# Shaping an antibody interface against a PqqD family protein

The starting design is an antibody Fv modelled against a bacterial PqqD family protein.

Target sequence: MKAQEAVVFTDLDDGSAVLLHLDNKFYYSLNESGSFMWQLIEKNDGAMSKEKLVEALCEQFDVSPDQAQSDVSEFIEDLTREGLISVKSDS

Starting design: VH: EVQLVESGGGLVQPGRSLRLSCAASGFTFNFYPMHWARQVPGKGLEWVSGIINTGGLIEYADSVKGRFAMSRDNAKNSLYLEMNSLRTEDTALYYCAKFIIPFGYLSPITIDVWGQGTTVTVSS VL: DIQMTQSPSSLSASVGDRVTITCRASQSIRIYLSWYQQKPGKAPKLLINSASTLQSGVPPWFSGSGSGTDFTLTISSLQPEDFATYYCQQNRPLPYTFGQGTKVEIK

Computed backbone of the complex, before any changes:
């Protein structure tokens, strides 16, 4: 999955962040775990997967694998719906 | 405690200029996008402009674009609105505003802290 | 721009009444809607974010509901301090836009 180029990321001082989609002018906020996942997606430029995000979330936060899987799926659904990422149908 | 204190309002004639200031305290100003909004007598609340934390991107309402210039000075914890070519419809109470930290891993952004406002009256 | 239409523009009510204010968006904003309370001479105060999330310190007799285009603010039992003007605001695309307000007055 790949972050859209038109999205500006800004860190906040409490570990949260803001996204601005320049094309549609939507502002979004990310909590600490959302910011963490977004940065991984952005850094890996299309190489990040749901499975890797679940692993990373469990390593960084006190969350069960089942809860992490649910949270990652919801997060990716939300990001895709808002046009903040593109998900390649490759395999 | 977050505080936003606006100043610089007054009575001016159409075509003149004013510069509004907002002094911010109680939070790390240079991390936050900031906004101006106004309350127009008889018409209610209207968003005017917004600026990202770095100052590199500024957006304006169509009604003020080309006449108003928003800026920020992160070293002074200050937000500014330079209002040129003022019109009678710009008469309003002007608010400096800050948004809140979100709850979810992806959430909408909204304005949670408003200053008390500074009054601008544009009248012949 | 997204137009926000509130109904009613004003209402008269007594302490203890259930008050319902509606807000309609000209196109879908999903849940990206906020409700504000404003008392005379004061700045707006955020009550509800994301259509239904009560802000800290907001009394429990306030609630919000809705998604898409139709939203409702409910005051289940009106208190003396709740006589004010209420605004909805969409916060999805810029420019952010507000409803015209609903003034809640004492009967």
């Amino acid at each position: 999955m790949k972050a859209q180029e038109a999205v500006v990321f800004t860190d906040l001082d409490d570990g949260s962040a803001v996204l601005l989609h320049l094309d549609n002018k939507f502002y979004y906020s990310l909590n600490e775990s959302g910011s963490f996942m977004w940065q991984l997606i952005e850094k890996n430029d299309g190489a990040m997967s749901k499975e890797k995000l679940v692993e990373a979330l469990c390593e960084q936060f006190d969350v069960s694998p089942d809860q992490a899987q649910s949270d990652v799926s919801e997060f990716i659904e939300d990001l895709t719906r808002e046009g903040l990422i593109s998900v390649k149908s490759d395999s | 405690e977050v505080q936003l204190v606006e100043s610089g309002g007054g009575l001016v004639q159409p075509g003149r200029s004013l510069r509004l200031s907002c002094a911010a305290s109680g939070f790390t100003f240079n991390f936050y996008p900031m906004h101006w909004a106004r309350q127009v007598p008889g018409k209610g609340l209207e968003w005017v402009s917004g600026i990202i934390n770095t100052g590199g991107l500024i957006e304006y309402a169509d009604s003020v674009k080309g006449r108003f210039a928003m800026s920020r000075d992160n070293a002074k914890n200050s937000l500014y609105l330079e209002m040129n070519s003022l019109r009678t419809e710009d008469t309003a109470l002007y608010y400096c505003a800050k948004f809140i930290i979100p709850f979810g891993y992806l959430s909408p952004i909204t304005i949670d802290v408003w200053g008390q406002g500074t009054t601008v009256t544009v009248s012949s | 721009d997204i137009q926000m239409t509130q109904s009613p523009s004003s209402l008269s009510a007594s302490v203890g009444d259930r008050v319902t204010i509606t807000c309609r968006a000209s196109q879908s904003i999903r849940i990206y809607l906020s409700w504000y309370q404003q008392k005379p001479g004061k700045a707006p105060k955020l009550l509800i974010n994301s259509a239904s999330t009560l802000q800290s310190g907001v009394p429990p007799w306030f609630s919000g509901s809705g998604s898409g285009t139709d939203f409702t603010l409910t005051i289940s039992s009106l208190q003396p301090e709740d006589f004010a003007t209420y605004y909805c605001q969409q916060n999805r695309p810029l420019p952010y836009t507000f409803g015209q307000g609903t003034k809640v007055e004492i009967k």

Structures and outcomes here are all predictions, with no experimental affinity measurements behind them. Numbering is sequential along each chain. Binder residues carry VH or VL, and all others belong to the target.

CDR-H3 runs along the target strand at S29, with VH L106 packed against Y28, L30, F75, D78, L79 and L84. CDR-H2 touches T10 and L20, while the light chain meets K25, F26 and helical E82.

## VH G104->S + VL L94->T + VL Y96->L

Problem: Does this candidate improve predicted binding?

Solution: No, it is a regression. Beforehand, VH G104 in CDR-H3 and VL L94 in CDR-L3 make backbone hydrogen bonds with N31 and K25 respectively, and VL Y96 grazes Y27. The candidate cannot be placed reliably, so the cause is unresolved.

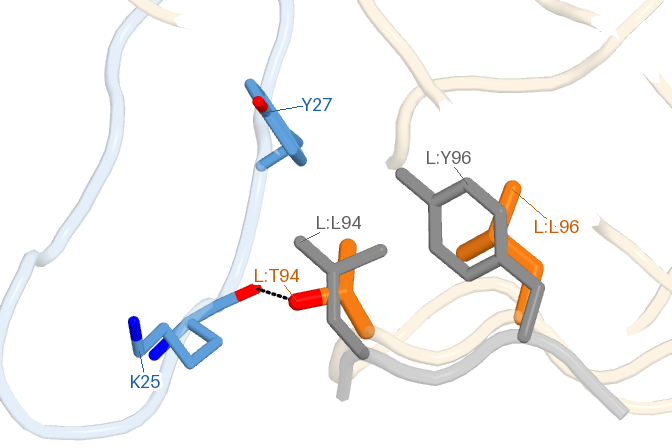
VL L94->T and VL Y96->L beside K25 and Y27, with old side chains gray, new ones orange and target residues blue. In every panel, a dashed line is a polar contact in that particular model; a bond that most other predictions lack is treated as absent in the text.

## VH I101->F + VH Y105->W + VL R30->S

Problem: Does this candidate retain less predicted affinity than the working design?

Solution: Yes, far less, and its position is uncertain. Previously, VH I101 brushes L12 and S16, VH Y105 packs against D71 and F75, and VL R30 in CDR-L1 forms a salt bridge with E82. Added CDR-H3 bulk or the lost charge could be responsible.

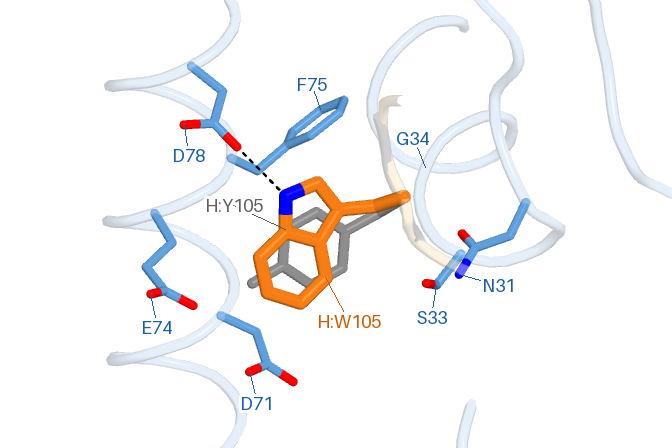
VH Y105->W near N31, D71 and F75.

## VL P93->A

Problem: Imagine only VL P93->A differs from the working design. How does predicted affinity compare?

Solution: It is higher, and the change is kept. Alanine preserves proline's contact with F26, while VL L94 gains packing against Y27 and VH N53 bonds to the D11 backbone. Removing the ring may let CDR-L3 settle more comfortably.

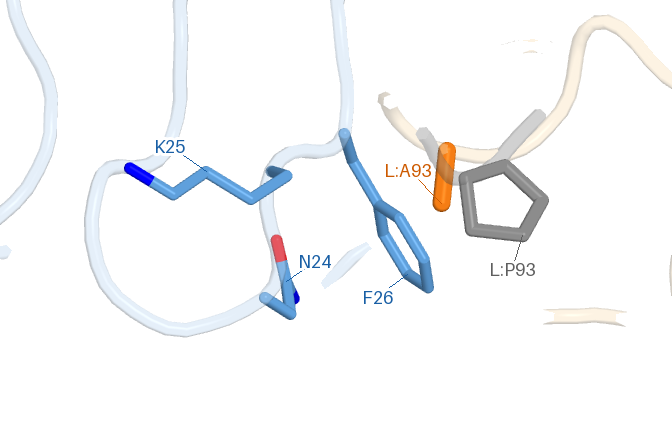
VL P93->A beside N24, K25 and F26.

## VH T54->N + VH S107->G

Problem: Does this pair help, hurt or leave predicted binding alone?

Solution: It is neutral and is not adopted. In CDR-H2, VH T54 grazes T10, whereas asparagine finds no lasting partner. VH G107 keeps serine's backbone bonds to S29. New backbone bonds from VH Y105 to N31 and VH P108 to S29 bring no net gain.

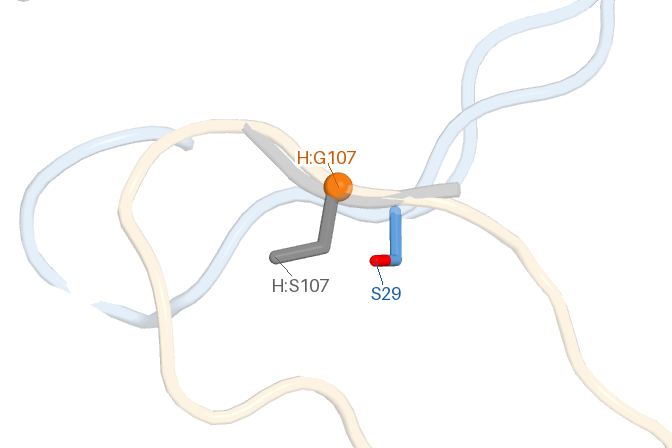
VH S107->G beside S29.

## VH T54->N + VH F99->A + VH Y105->P

Problem: Suppose these changes are present. Is the predicted binder poorer?

Solution: No, it is better, and all three are kept. VH N54 now bonds to the D11 backbone, although VH N53 stops doing so. VH A99 gives up a faint V18 contact. VH P105 loses tyrosine's contacts with S33, M37 and D71, but retains F75 and makes a backbone bond with N31. Proline may steady CDR-H3, though the credit cannot be divided.

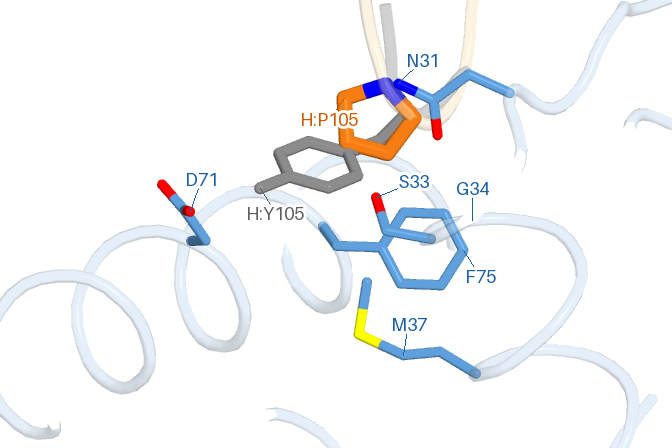
VH Y105->P near N31, M37, D71 and F75.

## VH N53->I + VH P105->G + VL L94->I

Problem: Is this candidate a predicted improvement?

Solution: No, it is a large regression with no dependable placement. In the working design, VH N53 touches L12, VH P105 meets N31 and F75, and VL L94 meets K25 and Y27. Glycine might loosen CDR-H3, but no single change is isolated.

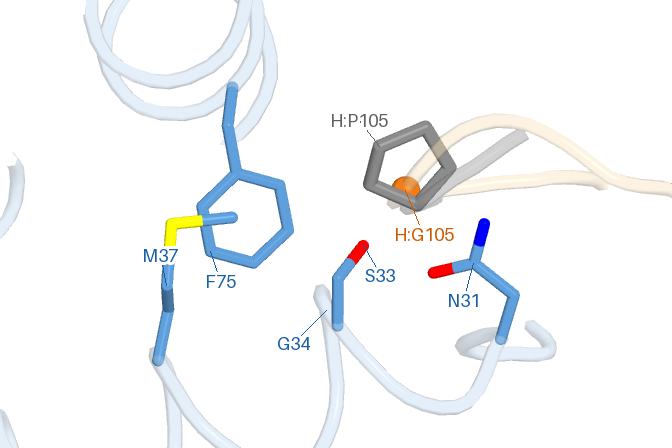
VH P105->G near N31 and F75.

## VH L106->V + VH S107->H + VL Y96->M

Problem: Is this candidate expected to retain less affinity?

Solution: Yes, much less, and the model cannot settle on a pose. Valine may underfill the largely hydrophobic pocket that VH L106 occupies, and histidine may crowd the backbone pairing of VH S107 with S29. VL Y96 has only a marginal Y27 contact to lose.

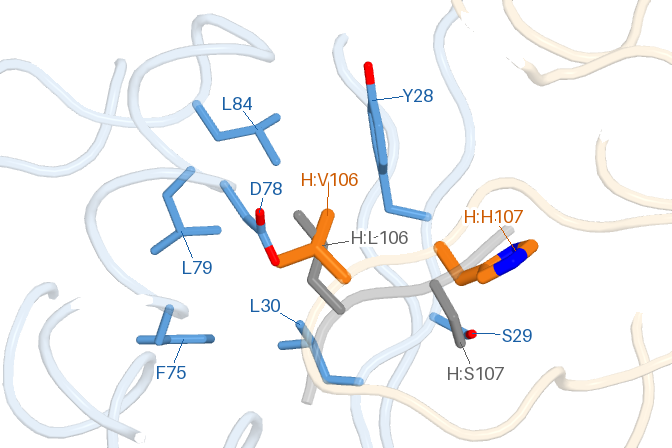
VH L106->V and VH S107->H near Y28, S29, L30 and F75.

## VH S107->G

Problem: Imagine VH S107->G alone. How does predicted affinity compare?

Solution: It is higher, so glycine joins the working design. The backbone bonds to S29 persist, and VH L57 loses its Y27 contact, which does not explain a gain. Glycine may ease the local backbone geometry. Its neutral showing alongside VH T54->N suggests that the surrounding sequence matters.

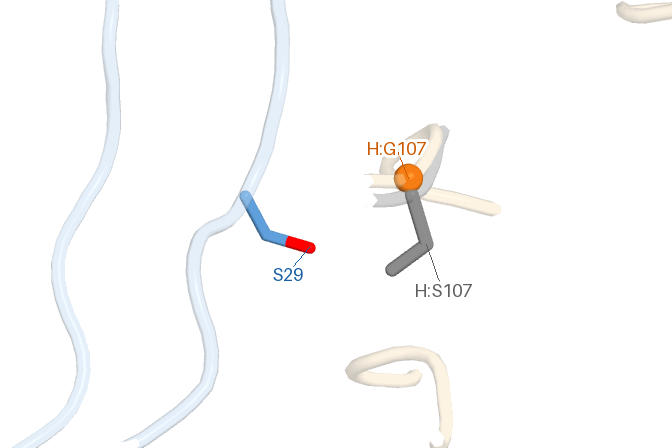
VH S107->G next to S29.

## VL Y32->K + VL R92->L

Problem: How does this pair rate for predicted binding: helpful, harmful or neutral?

Solution: It hurts badly. VL Y32 in CDR-L1 packs against Y28 and E82 and hydrogen-bonds to E82, whereas lysine offers only a salt bridge to E82. VL L92 keeps the F26 and Y27 contacts but loses arginine's salt bridge to E82. Relocating the positive charge apparently cannot replace the original arrangement.

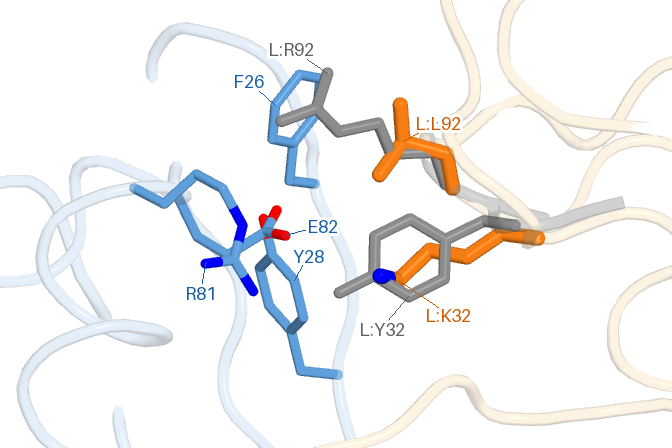
VL R92->L and VL Y32->K near F26, Y28, R81 and E82.

## VH P102->L + VH L106->E + VL L94->W

Problem: Suppose all three are made. Does predicted binding become poorer?

Solution: Yes, far poorer, with no trustworthy pose. The changes replace VH P102 against S29, VH L106 in its pocket and VL L94 beside K25 and Y27. Burying glutamate among hydrophobic residues and near acidic D78 is a plausible cause, though an unproven one.

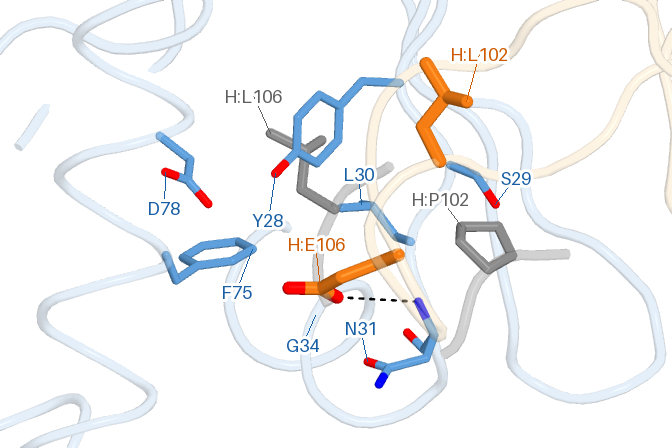
VH L106->E and VH P102->L near S29, L30, F75 and D78.

## VH I52->F

Problem: Does VH I52->F improve modelled binding?

Solution: No, it is a regression. This CDR-H2 isoleucine packs against T10, L12 and V18. Phenylalanine reaches Y27 but loses L12, suggesting that a large, flat ring fits this patch less well.

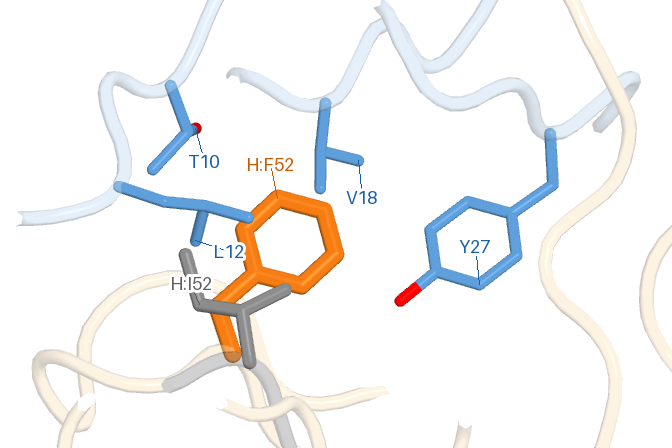
VH I52->F among T10, L12, V18 and Y27.

## VH F31->W + VL R30->Q + VL A93->Y

Problem: Does this candidate hold less predicted affinity?

Solution: Yes, far less. In CDR-H1, phenylalanine's packing against D14 fades to a graze with tryptophan. VL Q30 escapes the like charge of R81 but forfeits the E82 salt bridge. VL Y93 adds N24 to its F26 contact, while VL R92 loses its backbone bond with Y27. Either lost bond could matter.

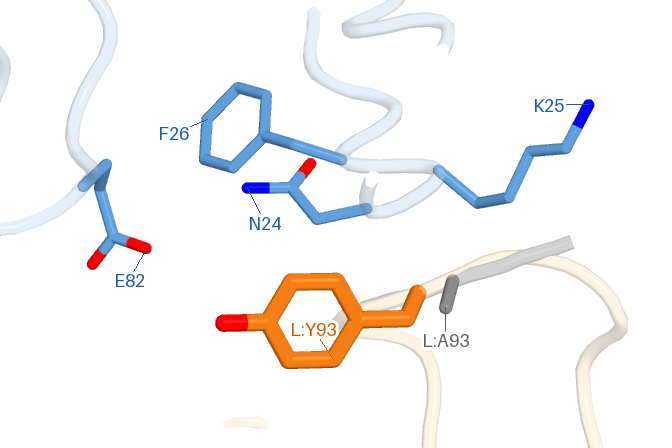
VL A93->Y near N24, K25, F26 and E82.

## VH F31->N + VH I52->V

Problem: Imagine just these two differences. How does expected affinity compare?

Solution: It is higher, and both are carried forward. VH N31 gives up the D14 contact, and VH V52 releases T10 while keeping L12 and V18. VH N54 gains L12 packing and a hydrogen bond to D13, and VH L57 trades L20 for Y27. Smaller side chains may let CDR-H2 sit closer.

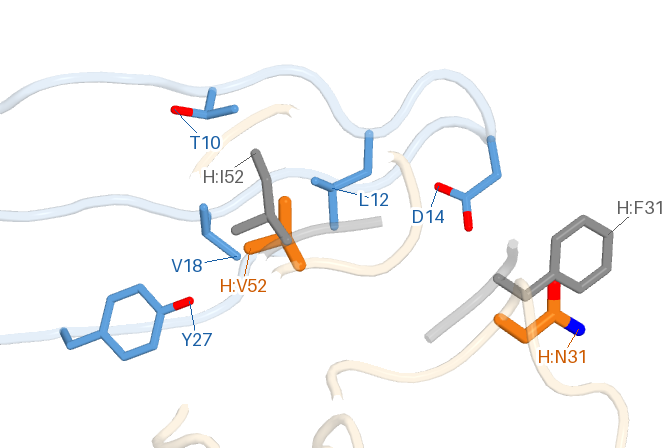
VH I52->V and VH F31->N near L12, D14 and V18.

## VH P33->I + VH I101->L + VL L94->I

Problem: Are these changes predicted to help, hurt or be neutral?

Solution: They help, and all are kept. VH I33 in CDR-H1 just reaches V18, where proline has no regular contact. VH L101 loses the S29 contact, while VH P102 gains N31. VL I94 retains K25 and Y27 and adds hydrophobic L20, which VH E59 leaves. That packing may contribute, and it suggests that VL L94->I alone does not explain the earlier setback involving it.

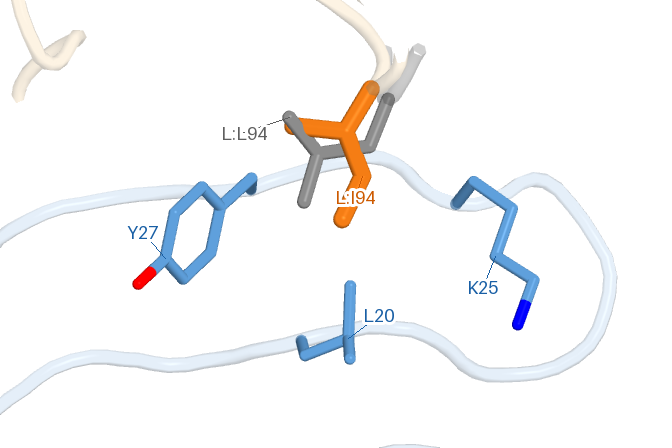
VL L94->I beside L20, K25 and Y27.

## VH N31->D + VH E59->D + VH F103->E

Problem: Suppose these acidic residues are present. Is the modelled binder poorer?

Solution: No, it is about as good, and the working design stands. VH D31 puts a like charge near D14, which asparagine only grazes. VH D59 in CDR-H2 skims Y27 as well as L20, and VH E103 loses a faint N31 contact. VH P105 also loses its backbone bond with N31. The changed positions are peripheral, which may explain the tolerance.

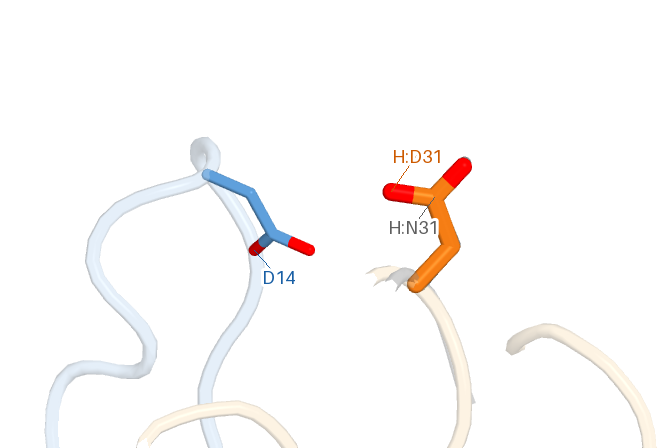
VH N31->D beside D14.

## What the predictions favor

The best design comes from the candidate VH P33->I + VH I101->L + VL L94->I. It has a confidently modelled interface and is predicted to bind far better than the start.

Final design: VH: EVQLVESGGGLVQPGRSLRLSCAASGFTFNNYIMHWARQVPGKGLEWVSGIVNNGGLIEYADSVKGRFAMSRDNAKNSLYLEMNSLRTEDTALYYCAKAILPFGPLGPITIDVWGQGTTVTVSS VL: DIQMTQSPSSLSASVGDRVTITCRASQSIRIYLSWYQQKPGKAPKLLINSASTLQSGVPPWFSGSGSGTDFTLTISSLQPEDFATYYCQQNRAIPYTFGQGTKVEIK

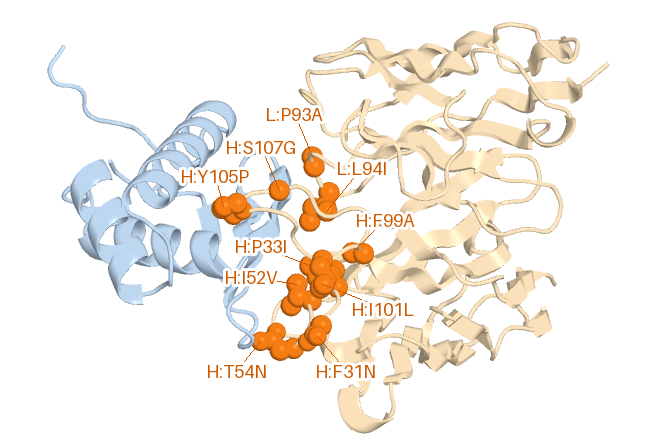
The whole final complex, with the target pale blue, the binder pale orange and side chains that differ from the start as orange spheres.

At the centre, the predictions favor leucine at VH 106 in the pocket around L30, F75 and L79. It is flanked by VH P105 and VH G107, whose backbones pair with N31 and S29, while VH I109 covers Y27 to S29.

In CDR-H2, the favored design pairs a compact aliphatic residue at VH 52, against L12 and V18, with asparagines at VH 53 and VH 54 that bond to the D11 to D14 stretch. In the light chain, it keeps VL R30, VL Y32 and VL R92 around E82, a small residue at VL 93, and an aliphatic one at VL 94 beside L20 and Y27.

The predictions argue against an aromatic ring at VH 52. They also discourage shrinking or charging VH 106, enlarging VH 107 or VL 93, and removing the arginines near E82, although that evidence comes only from combined changes.